Substitutions in a nanobody against a Romboutsia lituseburensis protein

The target is the putative Se/S carrier protein-like domain-containing protein of Romboutsia lituseburensis.

Target sequence: MNEMYIVSFNSTHHAIRSDKLFGEKNITCTTLPTPREITASCGISVRFLEKDIEIVKEILSSNNIEYKGIYNIKKLADGKKEVSQIG

Starting nanobody, numbered sequentially along the chain: QVKLQESGGGLVQPGESLTLSCAVSVRLGRIILMGWYRQAPGKQREMVASISREGDTDYLDSVKGRFTVSRDNTKNTVKLQMNSLKPEDTAIYYCNAYLFGRRKLREYWGQGTQVTVSS

Predicted starting complex, target first:
Amino acid sequence: MNEMYIVSFNSTHHAIRSDKLFGEKNITCTTLPTPREITASCGISVRFLEKDIEIVKEILSSNNIEYKGIYNIKKLADGKKEVSQIG
Amino acid sequence: QVKLQESGGGLVQPGESLTLSCAVSVRLGRIILMGWYRQAPGKQREMVASISREGDTDYLDSVKGRFTVSRDNTKNTVKLQMNSLKPEDTAIYYCNAYLFGRRKLREYWGQGTQVTVSS
């Protein structure tokens, strides 16, 4: 199953701060442009592992990080993508 | 290879102004966030001001209203206007930039420029 979990940001400042905070907590993550399935505008997202969903939410909340949303993106057999917002 | 070069530091009296400049070896449109950091002796490096590609700014509380960061895309520079300087602003000031790499944001630093405000 091709899945990914991301947190997406409208603010470049909050995206970069989140990337640094996640690194400090040793969360495995990568940074990418926000997928077009979520927004057509320029944005930054951080991809993380399913096991880290709850700690990611905790870090964002406890540090008052503004974000667009937390999403699960599944790549379906026909090449289409299914987007679910989970936070 | 991205290179950042600061200039404009020096020795000034309290209340005076300085303008720092950061020359960048790539077009500013590729840079997602530019910032200025400073480090005083014995202290940790701290963010002073930053400006995003879209023009959104952020400032350290103690410099709000005194410092202004701006981008000049035609000159490929980012500037920090520092007004009403205080001895507490004495530090090495570093230019910093973030760009997308292959898999992660890449962070680049300049070599720093000394700002000294006499007491």

All structures and binding effects described here come from computational prediction, not from laboratory measurement.

How would binding shift if the starting binder took on I32->L in CDR1 and D58->E in CDR2?

Result: It is predicted to strengthen greatly, and this mutant becomes the running best. The starting design has no reliable placement on the target. Now binder L32 rests against target I44, while binder E58 lies against target H13 and forms a salt bridge with R17. Leucine's different branching and glutamate's longer reach may both help, but their effects cannot be separated.

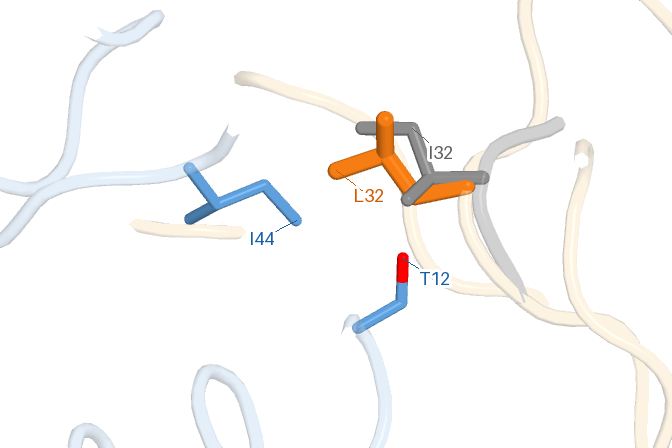
I32->L beside target T12 and I44, with the old side chain gray, the new one orange and target residues blue. Only one of the repeated predictions is pictured each time, with dashes for its possible hydrogen bonds; some don't hold up in repeat predictions, and the text doesn't count them.

Is R103->E, in the binder's CDR3, a favourable change?

Result: It is predicted to be neutral, and the running best stays. Either residue hydrogen-bonds to target T31 backbone to backbone, which may explain why reversing the charge matters little. The glutamate adds contact with target T30, while binder K104 loses a salt bridge to target D19.

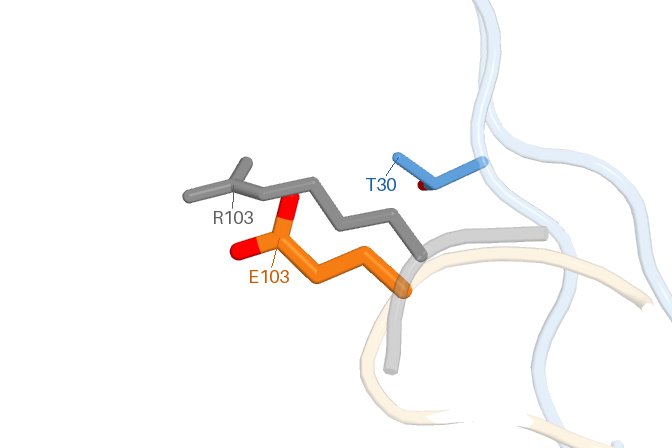
R103->E beside target T30.

Will the target be bound less tightly after L33->I in CDR1 and S50->H in CDR2?

Result: Yes, far less tightly, by prediction. In the running best, binder L33 nestles against H13 and I16 on a target helix, and binder S50 hydrogen-bonds to that same H13. The mutant cannot be placed with confidence. Isoleucine's branch near the backbone or histidine's bulk could crowd this spot.

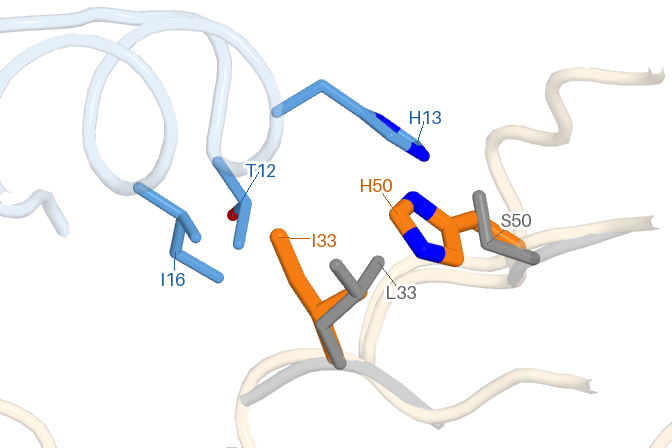
L33->I and S50->H laid onto the earlier design's pose, with target T12, H13 and I16.

Should one worry about making L32->G and E58->T in the binder?

Result: Yes, binding is predicted to worsen sharply, and no dependable binding arrangement emerges. Glycine has no side chain to set against target I44, and threonine is short and uncharged, so it cannot replace the salt bridge to target R17. Either loss could be responsible.

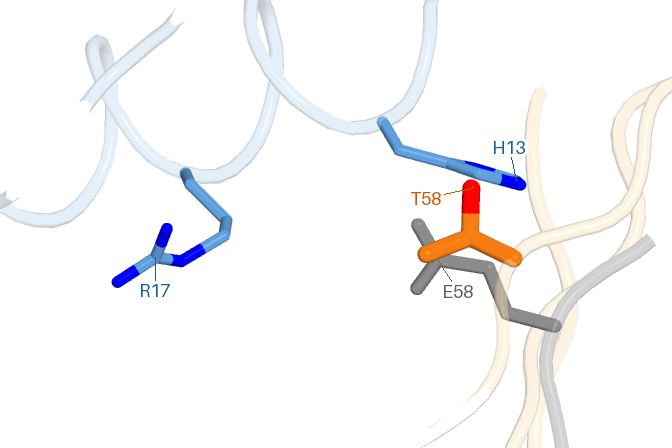
E58->T beside target H13 and R17.

How would binding shift if the binder took on L33->V in CDR1 and L105->Q in CDR3?

Result: It would likely weaken, and the binder's position becomes uncertain. Both leucines touch target I16 in the running best, with L33 also reaching target H13, and L105 target D19 and T31. A shorter valine and a polar glutamine probably cover the hydrophobic I16 less well.

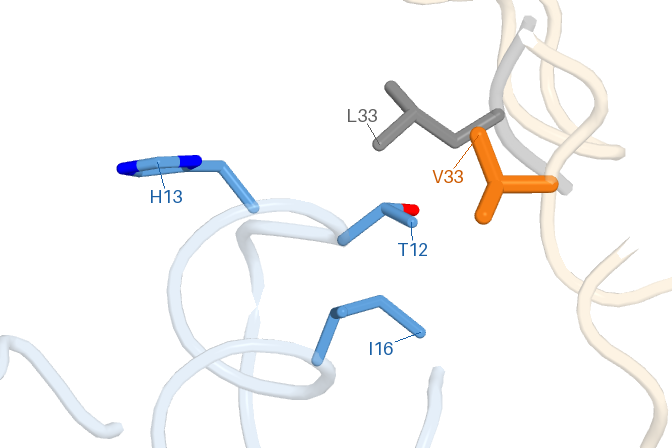
L33->V beside target T12, H13 and I16.

Is the binder substitution L33->F favourable on its own?

Result: No, it is predicted to be strongly unfavourable. Leucine fits against target H13 and I16, whereas phenylalanine leaves the complex without a credible arrangement. Both are hydrophobic, so size and shape seem to matter here.

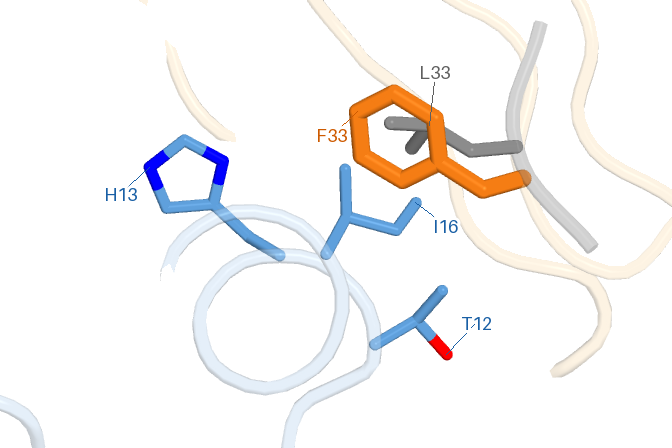
L33->F beside target T12, H13 and I16.

Will the target be bound less tightly after L33->Q and, in CDR3, F100->Y?

Result: Yes, the predicted hold is weaker. Binder Q33 keeps contact with target I16 but loses H13. Binder Y100 still covers target T31, L32 and P33, but no longer I44. Binder R103 picks up target T30, while the hydrogen bond from binder S50 to target H13 and the salt bridge from binder E58 to target R17 disappear. Added polarity at either largely hydrophobic contact may unsettle the fit.

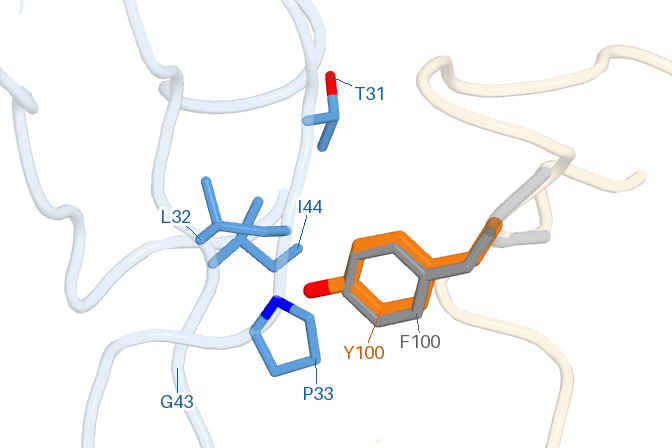
F100->Y beside target T31, L32, P33, G43 and I44.

Is there cause for concern in the binder substitutions S50->A and L105->F?

Result: Yes, predicted binding falls steeply, with no trustworthy placement. Alanine lacks the hydroxyl that serine can offer target H13. Phenylalanine may be too large for the space leucine occupies among target I16, D19 and T31. Neither can be singled out.

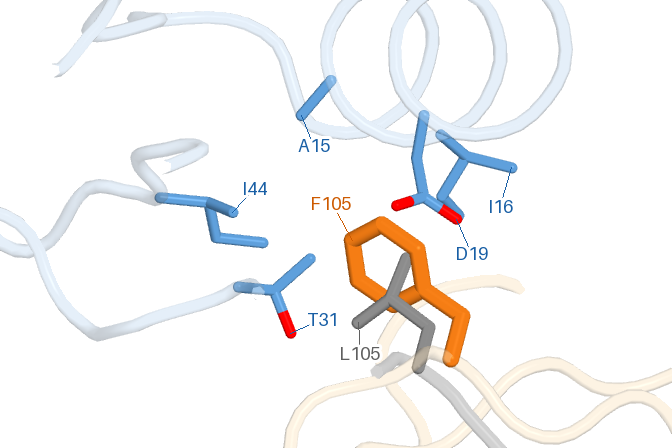
L105->F beside target A15, I16, D19, T31 and I44.

How would binding shift if the binder took on M34->L in CDR1 and S50->D in CDR2?

Result: It would probably strengthen, and this mutant becomes the running best. Binder position 34 makes no consistent contact with the target before or after. D50 keeps the hydrogen bond to target H13, and a carboxylate may be a better partner for histidine than a hydroxyl is. An indirect contribution from L34 is also possible.

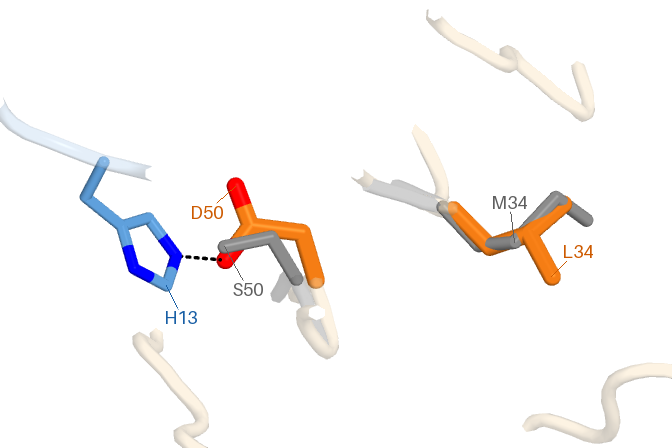
S50->D and M34->L, with target H13.

Is K104->G, in the binder's CDR3, a favourable change?

Result: Yes, it is predicted to be favourable, and it is carried into the running best. At this stage the lysine only grazes target C29 and T31, and the glycine only grazes T30 and T31. Binder R103 even loses its backbone hydrogen bond to target T31, so the contacts do not explain the gain. Glycine may let the loop settle more easily.

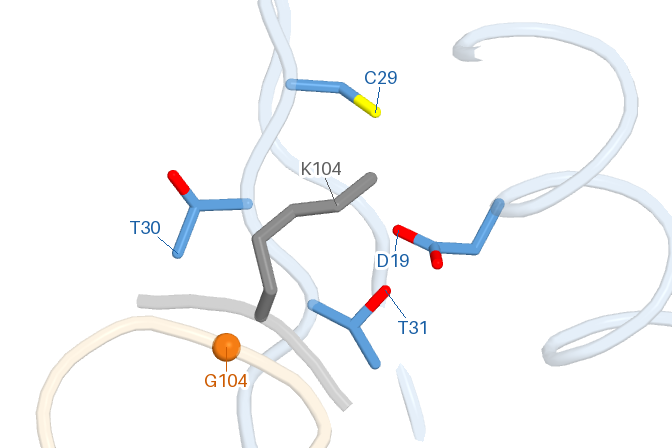
K104->G beside target D19, C29, T30 and T31.

Will the target be bound less tightly after D56->L in CDR2 and F100->W in CDR3?

Result: Yes, much less tightly in the prediction. Binder position 56 brushes target H13 with either side chain, and tryptophan meets the same target T31, L32, P33 and I44 as phenylalanine. However, binder Y98 no longer leans on target K20. The larger ring may displace CDR3, though removing the charge at 56 could also matter.

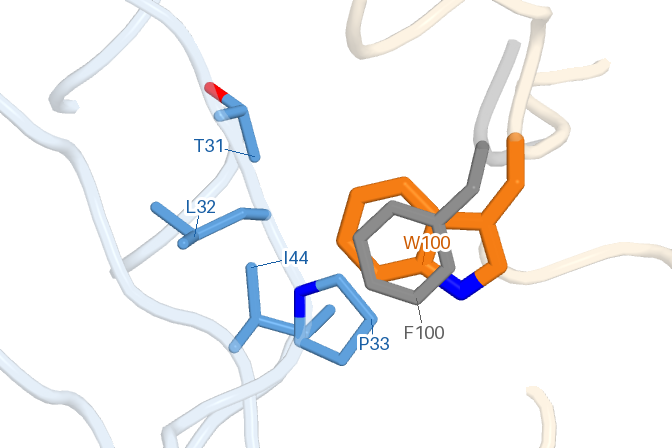
F100->W beside target T31, L32, P33 and I44.

Should one worry about S52->N and R53->L in the binder's CDR2?

Result: Yes, binding is expected to worsen greatly. Asparagine extends serine's contact with target T12 to H13, but binder E54 loses its hydrogen bond to T12. The leucine also gives up arginine's light contact with target C42 and I44. The loop may no longer sit as well against the helix.

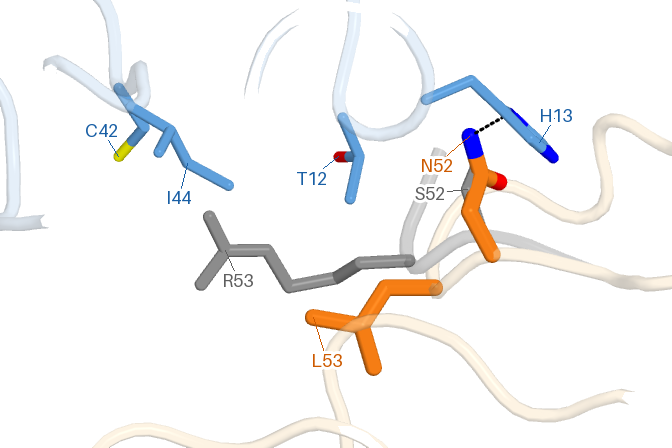
S52->N and R53->L beside target T12, H13, C42 and I44.

How would binding shift with L33->F now that the binder carries L34, D50 and G104?

Result: It would likely weaken severely, as before. Leucine still lies against target H13 and I16, and the phenylalanine mutant again has no clear placement. The intervening substitutions apparently make no room for the ring.

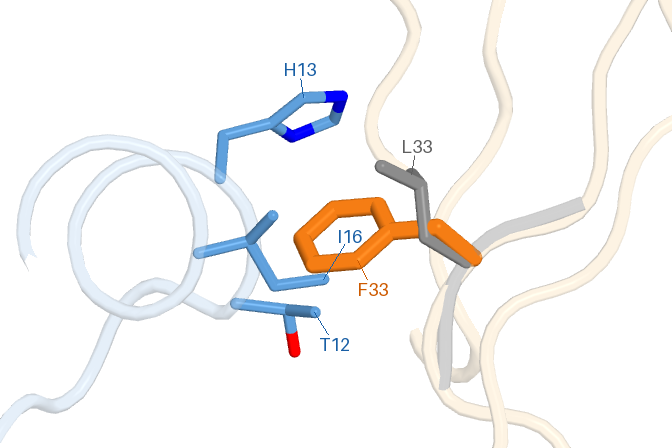
L33->F laid onto the earlier design's pose, with target T12, H13 and I16.

Is it favourable to combine the binder substitutions S52->N and G104->D?

Result: No, the pair is predicted to be very unfavourable. Binder D104 skims target T31 alone, where glycine also skimmed T30. N52 again adds contact with target H13, and the hydrogen bond from binder E54 to target T12 again vanishes. That recurrence casts suspicion on asparagine, although it is never tested alone and giving up glycine may contribute.

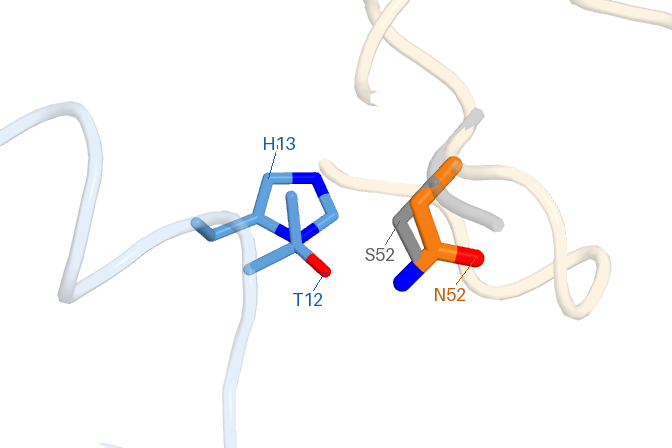
S52->N beside target T12 and H13.

Will the target be bound less tightly after the single binder substitution L105->A?

Result: Yes, predicted binding is far weaker. Alanine retains target T31 but loses I16 and D19, and binder F100 slips off target I44. Target K20 gains a hydrogen bond from binder Y37 and a salt bridge from binder E107. These polar additions apparently cannot make up for leucine filling the space between the target's helix and strand.

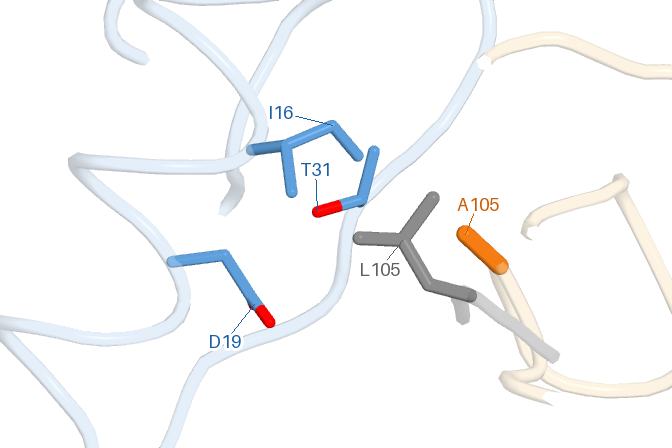
L105->A beside target I16, D19 and T31.

Is there reason to worry about R53->G and L105->W in the binder?

Result: Yes, a large loss of binding is predicted, and the mutant has no convincing placement. Glycine removes the side chain that lightly touches target C42 and I44, and may loosen CDR2. Tryptophan may overfill leucine's place among target I16, D19 and T31. Their shares of the loss are unknown.

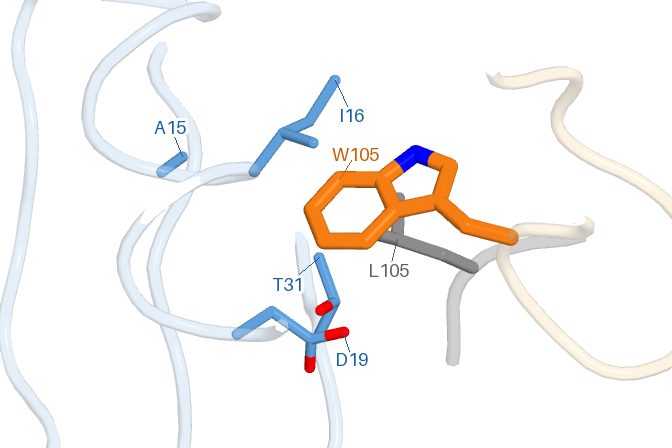
L105->W beside target A15, I16, D19 and T31.

The best design overall carries I32->L, M34->L, S50->D, D58->E and K104->G. It has a confidently modelled interface and is predicted to bind far better than the starting nanobody.

Final sequence: QVKLQESGGGLVQPGESLTLSCAVSVRLGRILLLGWYRQAPGKQREMVADISREGDTEYLDSVKGRFTVSRDNTKNTVKLQMNSLKPEDTAIYYCNAYLFGRRGLREYWGQGTQVTVSS

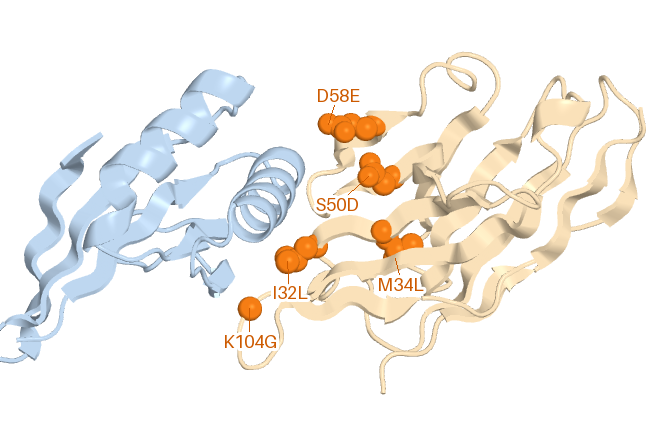
The whole final complex, with the target pale blue, the binder pale orange and side chains that differ from the start as orange spheres.

The predictions favor closely fitted hydrophobic side chains across the target's helix and neighbouring strands. Binder L33 covers target H13 and I16, and binder L105 spans target I16, D19 and T31. Binder F100 lies over target T31, L32, P33 and I44, with binder L32 also meeting I44. Binder Y98 rests on target I16 and K20 and hydrogen-bonds to K20.

Along the helix, the predictions favor small polar or acidic partners: binder D50 for target H13, binder E58 for target H13 and R17, and binder S52 and E54 for target T12. Glycine is preferred to lysine at binder position 104, and position 103 tolerated a charge reversal while K104 was present.

The clearest substitutions to avoid are L33->F and L105->A, each predicted to be very costly alone. Other replacements of those leucines, larger rings at 100, asparagine at 52, and removal of L32 or E58 also warrant caution, though they appear only in combination with other substitutions.